# Reading a minibinder's interface with CopY, swap by swap

The target is the bacterial transcriptional repressor CopY: MSRPAGEELSRRERQMMDVVYRLGRATAADVQQAIPDPPSYSAVRAILRILEEKGHLKHEQDGPRYVFLPKVSRERARRSALRQLVQTFFEGSTAQAVAALLGEPDAKLSDEEIGRLAILIAQARKEDR

The starting design is a 94-residue minibinder: SSLEELEELEAELEERLEEARAELRETFEAGEARLDEQEAEIEENVGNMSEEELVAAYREYVDAADEHEDIILDLIGQVIEILVQLHAVRQAKS

Computed backbone of the complex, before any changes:
């Protein structure tokens, strides 16, 4: 069953979706090789199956192995207003958002960036849901 | 309102900002650590698990990670709202 509007992926799911989108077509081995500090091959296969069950991927058979491809759906990629903000300002990284918002010296937001956030939040509140 | 009132509001918002940041930091760090431990335990046992068991374990991990992400996004929103209010107060003072 798909989630309500604004579906969120785990950290590992996002890593693997990014790889599959970047490569266009990927085996589990391709995905594992592209991720820094990767989980085991079996774990990669499990997560790719979960992504397929959630409707984010499909597979094709290429000889004895599965090749995963993105399943194109704009509605499934839709996100909450805050997720969209994180995507826009922090390239989808919740960790980068946290670092900037905590005021870490090398990630601190400028006054100009805060002004842009104010505009985006006001727009998102009118259009959210 | 007067400059004095704006300065009092600014000070209040700065205190609330630090409180919200502390909650965000603690919640983020605790949840990240919990998820890292859960993933590590799955990986330590992967050789002793059937494919179905592994999928079930990672489904639980994914569900926990999704819940953590929702909580963190809510806290991110709270911090951003305070930052936006501070920006407005500082603009009004200039």
């Amino acid at each position: 069953m798909s989630r309500p509007a604004g579906e969120e992926l785990s950290r590992r799911e996002r890593q693997m979706m990014d790889v599959v989108y970047r490569l266009g077509r990927a085996t589990a081995a391709d995905v594992q090789q592209a991720i820094p500090d990767p989980p085991s091959y079996s774990a990669v296969r499990a997560i790719l199956r979960i992504l397929e069950e959630k409707g984010h991927l499909k597979h094709e058979q290429d000889g004895p192995r599965y090749v995963f491809l993105p399943k194109v759906s704009r509605e499934r990629a839709r996100r909450s207003a805050l997720r969209q903000l994180v995507q826009t300002f922090f390239e989808g990284s919740t960790a980068q958002a946290v670092a900037a918002l905590l005021g870490e010296p090398d990630a601190k937001l400028s006054d100009e960036e805060i002004g842009r956030l104010a505009i985006l939040i006001a727009q998102a509140r009118k259009e959210d849901r | 309102s007067s400059l004095e009132e704006l300065e009092e509001l600014e000070a209040e918002l700065e205190e609330r900002l630090e409180e919200a940041r502390a909650e965000l930091r603690e919640t983020f760090e605790a949840g990240e650590a919990r998820l890292d431990e859960q993933e590590a335990e799955i990986e330590e046992n992967v050789g002793n698990m059937s494919e179905e068991e592994l999928v079930a374990a990672y489904r639980e991990y994914v569900d926990a990670a999704d819940e953590h992400e929702d909580i963190i996004l809510d806290l991110i929103g709270q911090v951003i709202e305070i930052l936006v209010q501070l920006h407005a107060v500082r603009q009004a003072k200039s």

The binder lays two helices across a mostly helical site. One end of the site is rich in charge, including the target's R11, R12, R45, R49, E53 and K54. The other offers nonpolar side chains, including the target's L82, L85, V98, L101, L102 and I114.

All structures and outcomes here are computed, and none has been measured. Each candidate makes its swaps in the best design so far and is compared with it.

## F28->M + R59->K + E69->Q

How does the starting design respond to these swaps across both helices?

Result: The calculation disfavors them, and they are dropped.

Originally, F28 rests on the target's A95 and V98, and R59 pairs with its E53. E69 forms salt bridges to the target's R14 and R83, which neutral glutamine cannot do. The candidate has no reliable placement, so the cause remains open.

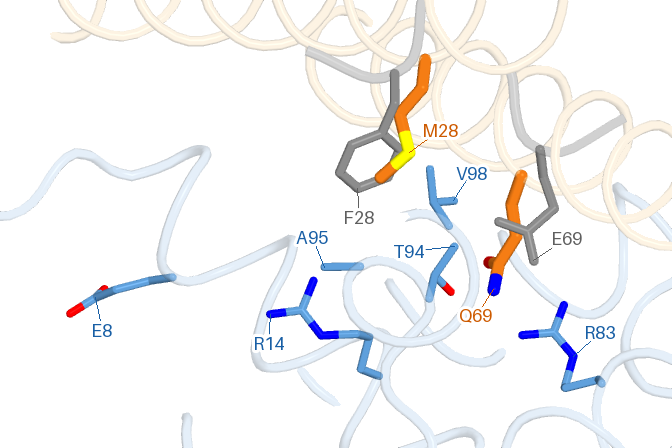
E69->Q and F28->M near the target's R14, R83, A95 and V98, with old side chains gray, new ones orange and target residues blue. Only one of the repeated predictions is pictured each time, with dashes for its possible hydrogen bonds; a bond that most other predictions lack is treated as absent in the text.

## L24->A + E69->K + L83->F

What if one leucine shrinks, another grows and a charge reverses?

Result: This is a predicted loss, so the starting design stays.

L24 covers the target's V98 and L102, and L83 meets its I114. Lysine at 69 would face the arginines that attracted glutamate. Repulsion is plausible, but the modelled complex is too uncertain to show it.

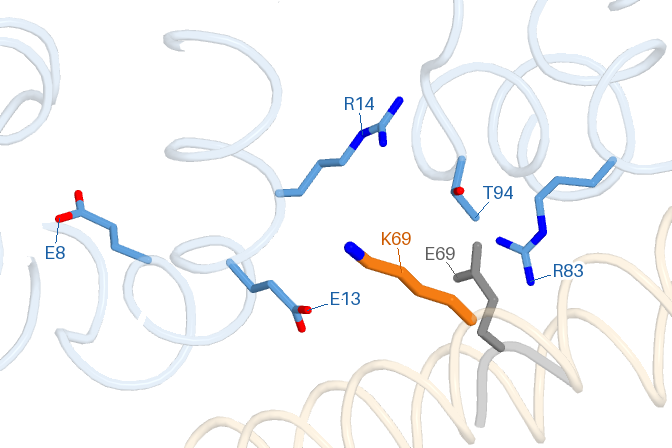
E69->K near the target's R14, R83 and T94.

## L24->F + D36->Y + E81->D

How do two new rings and a shorter acid fare?

Result: They are expected to hurt and are not kept.

Phenylalanine adds bulk where L24 meets the target's V98 and L102. Tyrosine removes the charge pairing D36 with the target's R11, and aspartate shortens E81's reach toward its R125. No dependable pose emerges to separate these effects.

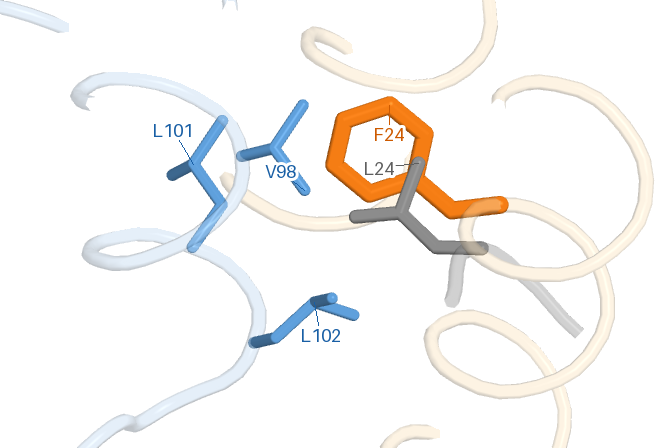
L24->F beside the target's V98, L101 and L102.

## I76->M

Does an unbranched side chain suit this position on the second helix?

Result: The swap is a predicted gain and is carried forward.

Isoleucine touches the target's L101, while methionine also reaches A97 and V98. Its longer, flexible chain probably follows this nonpolar surface more closely.

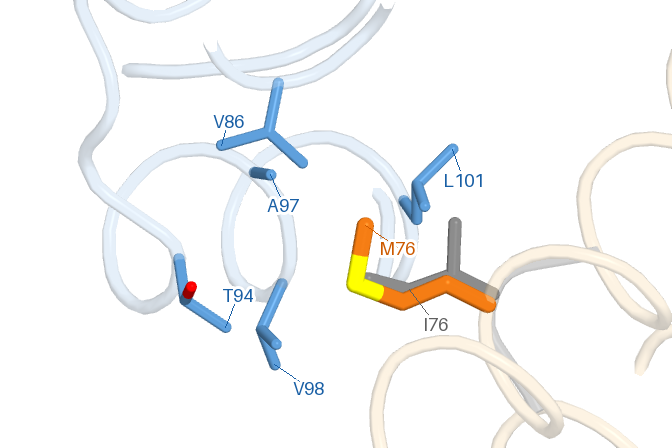
I76->M with the target's A97, V98 and L101.

## E8->A + I80->F + V84->Q

What follows from trimming the first helix's E8 and enlarging two residues on the second?

Result: The calculation favors the set, which joins the best design so far.

Position 8 has no lasting contact either way. I80 lies against the target's L101 and I121, whereas phenylalanine spans A81, L82, L85, I114 and A118. Q84 retains the target's A118 and adds I119. The binder shifts, pairing its R21 with the target's D111 while losing some other first-helix contacts. Broader nonpolar coverage may explain the gain, though no swap is tested alone.

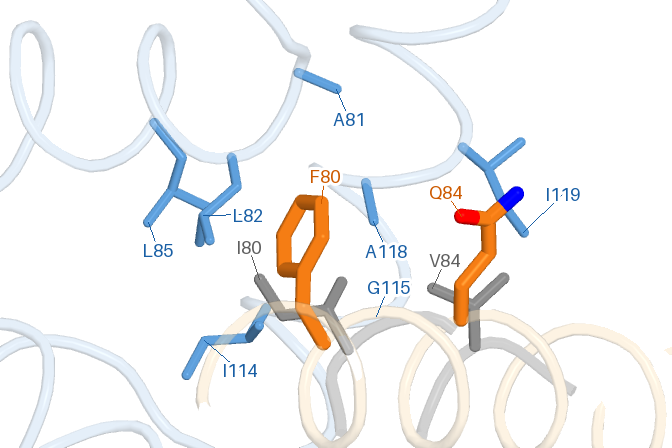
I80->F and V84->Q among the target's L82, L85, I114, A118 and I119.

## E39->A + E43->D + L83->I

What comes of changing two acids and moving a leucine's branch point?

Result: A loss is predicted, and the swaps are set aside.

At this stage E39 only grazes the target's R11, and neither E43 nor the two replacements hold a steady contact. I83 keeps the target's I114 but trades D111 for A118. The pose moves, breaking the binder's R21 salt bridge and pulling F80 off the target's A81 and I114, which may account for the cost.

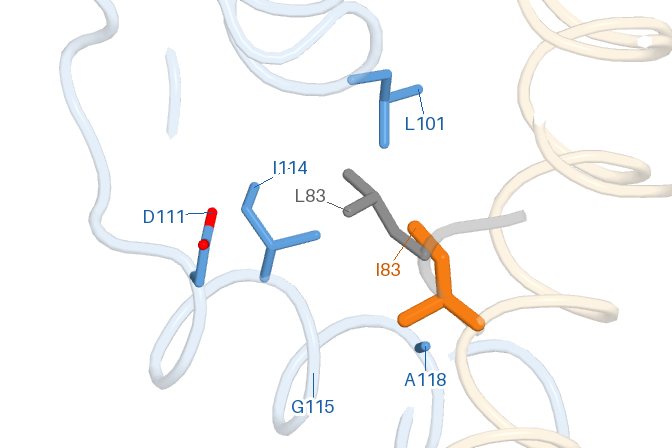
L83->I near the target's D111, I114 and A118.

## L83->K

Can a positive charge serve beside the target's acidic D111?

Result: The swap is expected to hurt badly, so leucine stays.

L83 contacts both D111 and I114 of the target. Lysine could in principle pair with the acid, yet the binder no longer docks convincingly. Leucine's particular fit against I114 seems to matter more than that possible salt bridge.

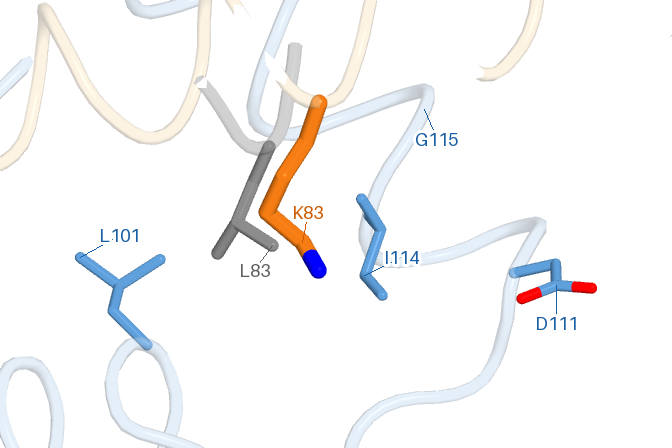
L83->K near the target's D111 and I114.

## F28->Y + M76->I + H87->R

What happens when isoleucine returns alongside a new hydroxyl and a new arginine?

Result: The calculation strongly disfavors this candidate, and it is discarded.

M76 now spans the target's L82, T94, A97, V98 and L101, and reverting it undoes an earlier predicted gain. F28 meets the target's nonpolar A95 and V98, while H87 lies on G115, R116 and I119. With the new pose unresolved, any of the swaps could contribute.

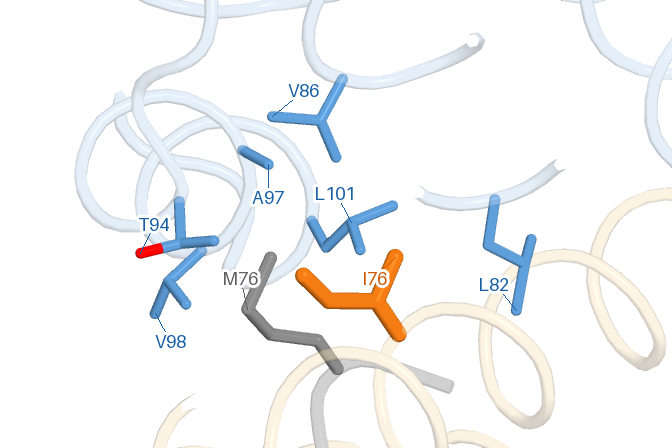
M76->I among the target's L82, T94, A97, V98 and L101.

## R25->Q + Q84->M + H87->Y

How does the design take changes at these contact positions on both helices?

Result: The predicted loss is large, and nothing is retained.

Beforehand, R25 leans on the target's L102, Q84 on A118 and I119, and H87 on G115, R116 and I119. Methionine and tyrosine look chemically reasonable near I119, but the candidate yields no trustworthy complex, leaving the loss unexplained.

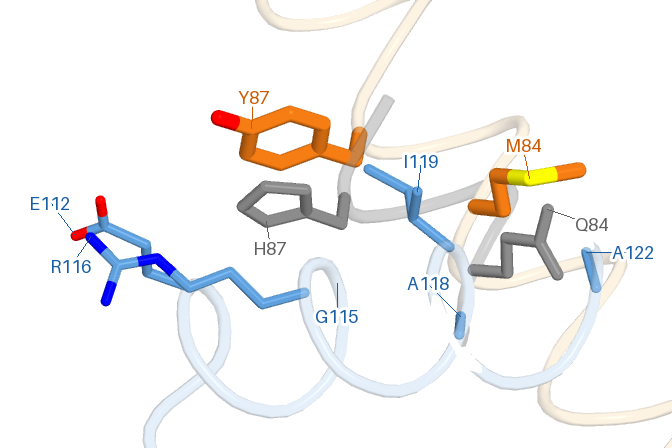
H87->Y and Q84->M near the target's G115, R116, A118 and I119.

## E51->K

Does the sign of the charge matter at this end of the second helix?

Result: Reversing it is expected to hurt, so glutamate remains.

E51 forms a salt bridge with the target's R49, while lysine finds no stable partner. With the target's R45 also nearby, this positive patch likely prefers an acid.

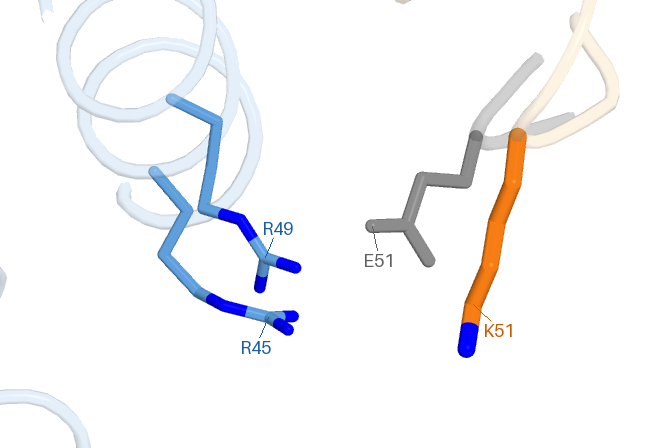
E51->K opposite the target's R45 and R49.

## E69->N + F80->I + H87->Y

What if position 80 reverts while 69 loses its charge and 87 gains a larger ring?

Result: This is a large predicted loss and goes no further.

N69 gives up the salt bridge to the target's R14 and the hydrogen bond to T94. I80 moves off the target's A81, L82, L85 and I114 toward L101, L117 and I121. In the shifted pose, Y87 meets the target's D111 instead of G115, R116 and I119. Several contacts change together, so the blame cannot be divided.

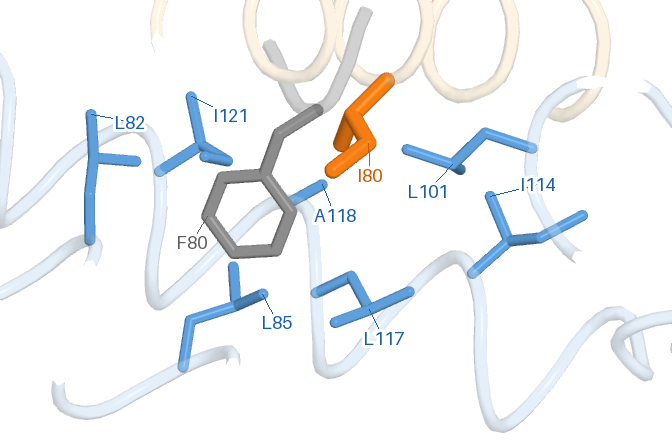
F80->I among the target's L82, L85, L101, I114, L117 and I121.

## L73->Y

Is there room for a ring midway along the second helix?

Result: Tyrosine is favored by the calculation and is kept.

Leucine merely brushes the target's L82. Tyrosine settles against L82, R83, V86 and T94, apparently filling space that leucine leaves empty. Farther away, the binder's L35 and E39 regain contact with the target's R11 and R12.

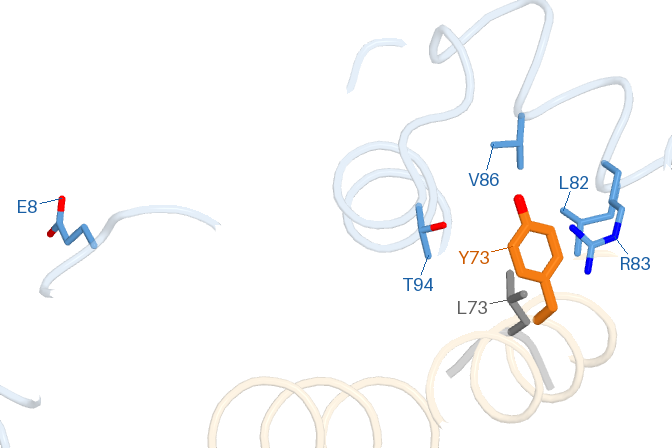
L73->Y beside the target's L82, R83, V86 and T94.

## R59->W + F80->Y + H87->Y

How do these aromatic swaps along the second helix fare together?

Result: They are expected to help, and all are carried forward.

W59 replaces a salt bridge to the target's E53 with a hydrogen bond and lies against I50, E53 and K54. Y80 keeps the target's A81, L82, I114 and A118 but loses L85 and L101. Y87 adds the target's E112 to histidine's contacts. Wider coverage at 59 and 87 may contribute, but H87->Y also appears in losing candidates, so credit belongs to the set.

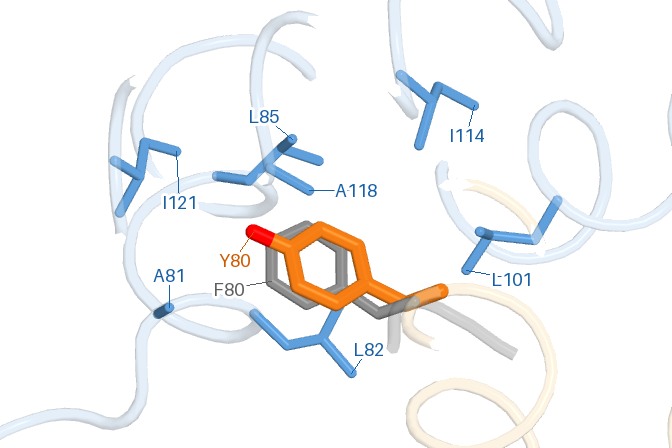
F80->Y among the target's A81, L82, I114 and A118.

## Y80->L

Can leucine do the work of the ring at position 80?

Result: The calculation disfavors it heavily, and tyrosine stays.

Leucine retains the target's L82 and A118 but exchanges A81 and I114 for L101 and I121, much like isoleucine before it. Nonpolar character alone appears insufficient, and an aromatic ring's size and shape probably matter.

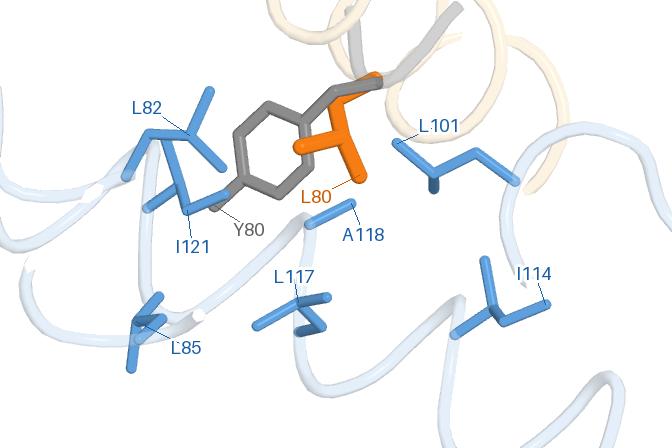
Y80->L among the target's L82, L101, I114, A118 and I121.

## F28->V

Does the first helix need its ring at position 28?

Result: The prediction is about unchanged, and phenylalanine is retained.

F28 sits on the target's A95 and V98, whereas valine only skims L9 and V98. Other contacts come and go, including a new salt bridge from the binder's D63 to the target's K54. Either the ring contributes little or these adjustments offset its removal.

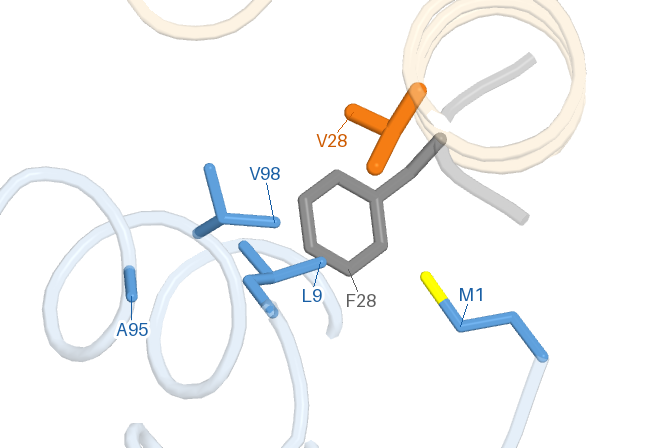
F28->V near the target's L9, A95 and V98.

## Y87->R

How does arginine alone compare with tyrosine near the end of the second helix?

Result: A large loss is predicted, so the swap is dropped.

Y87 covers the target's E112, G115, R116 and I119, but arginine keeps only G115. The binder's Y80, L83 and Q84 each lose contact area too. Glycine has no side chain, so G115 likely leaves a flat spot that suits a ring, while the target's R116 may repel arginine.

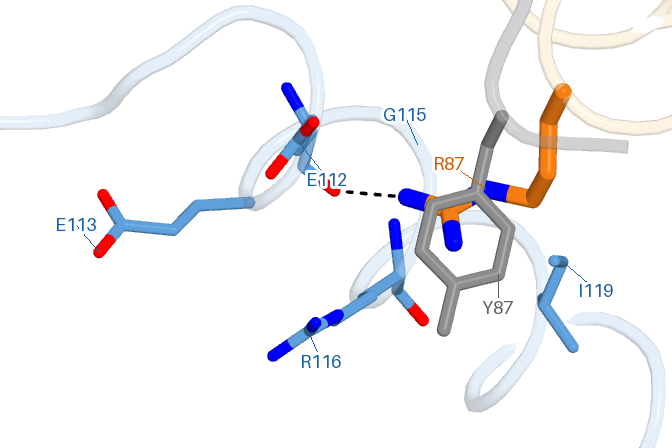
Y87->R beside the target's E112, G115, R116 and I119.

## E39->L + E43->T + Y87->N

What is the effect of neutralizing two acids while shrinking position 87?

Result: These swaps are expected to hurt greatly and are not adopted.

E39 now pairs with the target's R12, and E43 hydrogen-bonds to S40. Neither replacement keeps a steady contact. N87 holds the target's G115, R116 and I119 but loses E112. The binder also shifts, breaking its E51 salt bridges to the target's R45 and R49. Weakened anchoring at this charged end is a plausible cause, though position 87 may share in it.

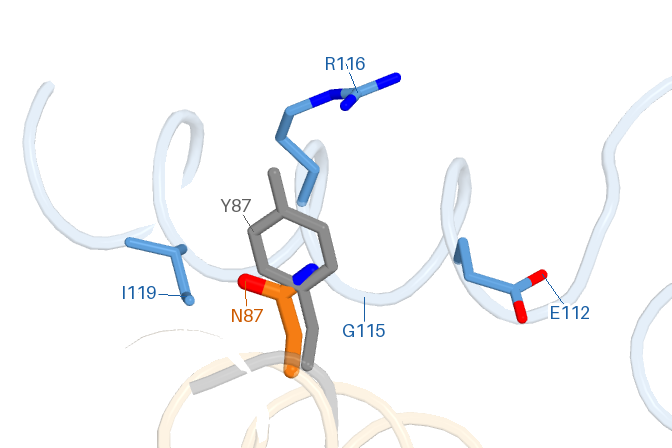
Y87->N near the target's E112, G115, R116 and I119, with the old binder laid onto the new pose.

## The final design

The best design overall carries E8->A + R59->W + L73->Y + I76->M + I80->Y + V84->Q + H87->Y. The calculation favors it far above the start, and its predicted interface is confident.

Its sequence is: SSLEELEALEAELEERLEEARAELRETFEAGEARLDEQEAEIEENVGNMSEEELVAAYWEYVDAADEHEDIIYDLMGQVYEILQQLYAVRQAKS

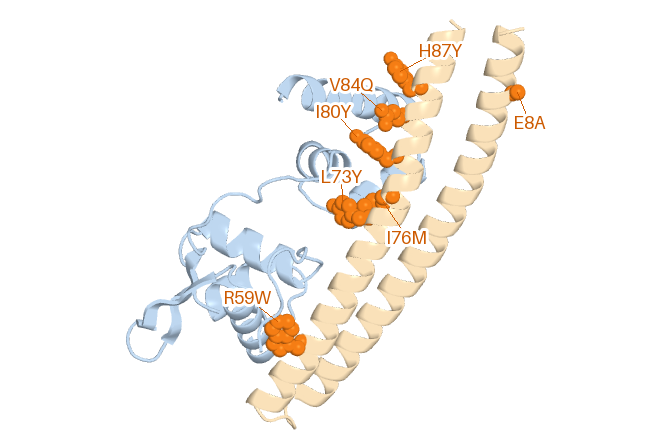
The whole final complex, with the target pale blue, the binder pale orange and side chains that differ from the start as orange spheres.

## What CopY wants from a binder

The predictions favor a second helix that closely covers the target's nonpolar surface. Single swaps support tyrosine at binder position 73 against the target's L82 and V86, methionine at 76 against A97, V98 and L101, and a ring at 80 between L82 and I114. They also support leucine at 83 against the target's I114 and tyrosine at 87 over G115. W59 and Q84 are favored only as parts of combinations.

At the charged end, the predictions favor an acid at binder position 51, facing the target's R45 and R49. The binder's E39, E43 and E69 make polar contacts with the target's R12, S40 and T94, respectively, and seem worth keeping, although none is changed alone. Position 28 tolerates valine.

The calculation argues against lysine at binder positions 51 and 83, arginine at 87, and leucine in place of the ring at 80.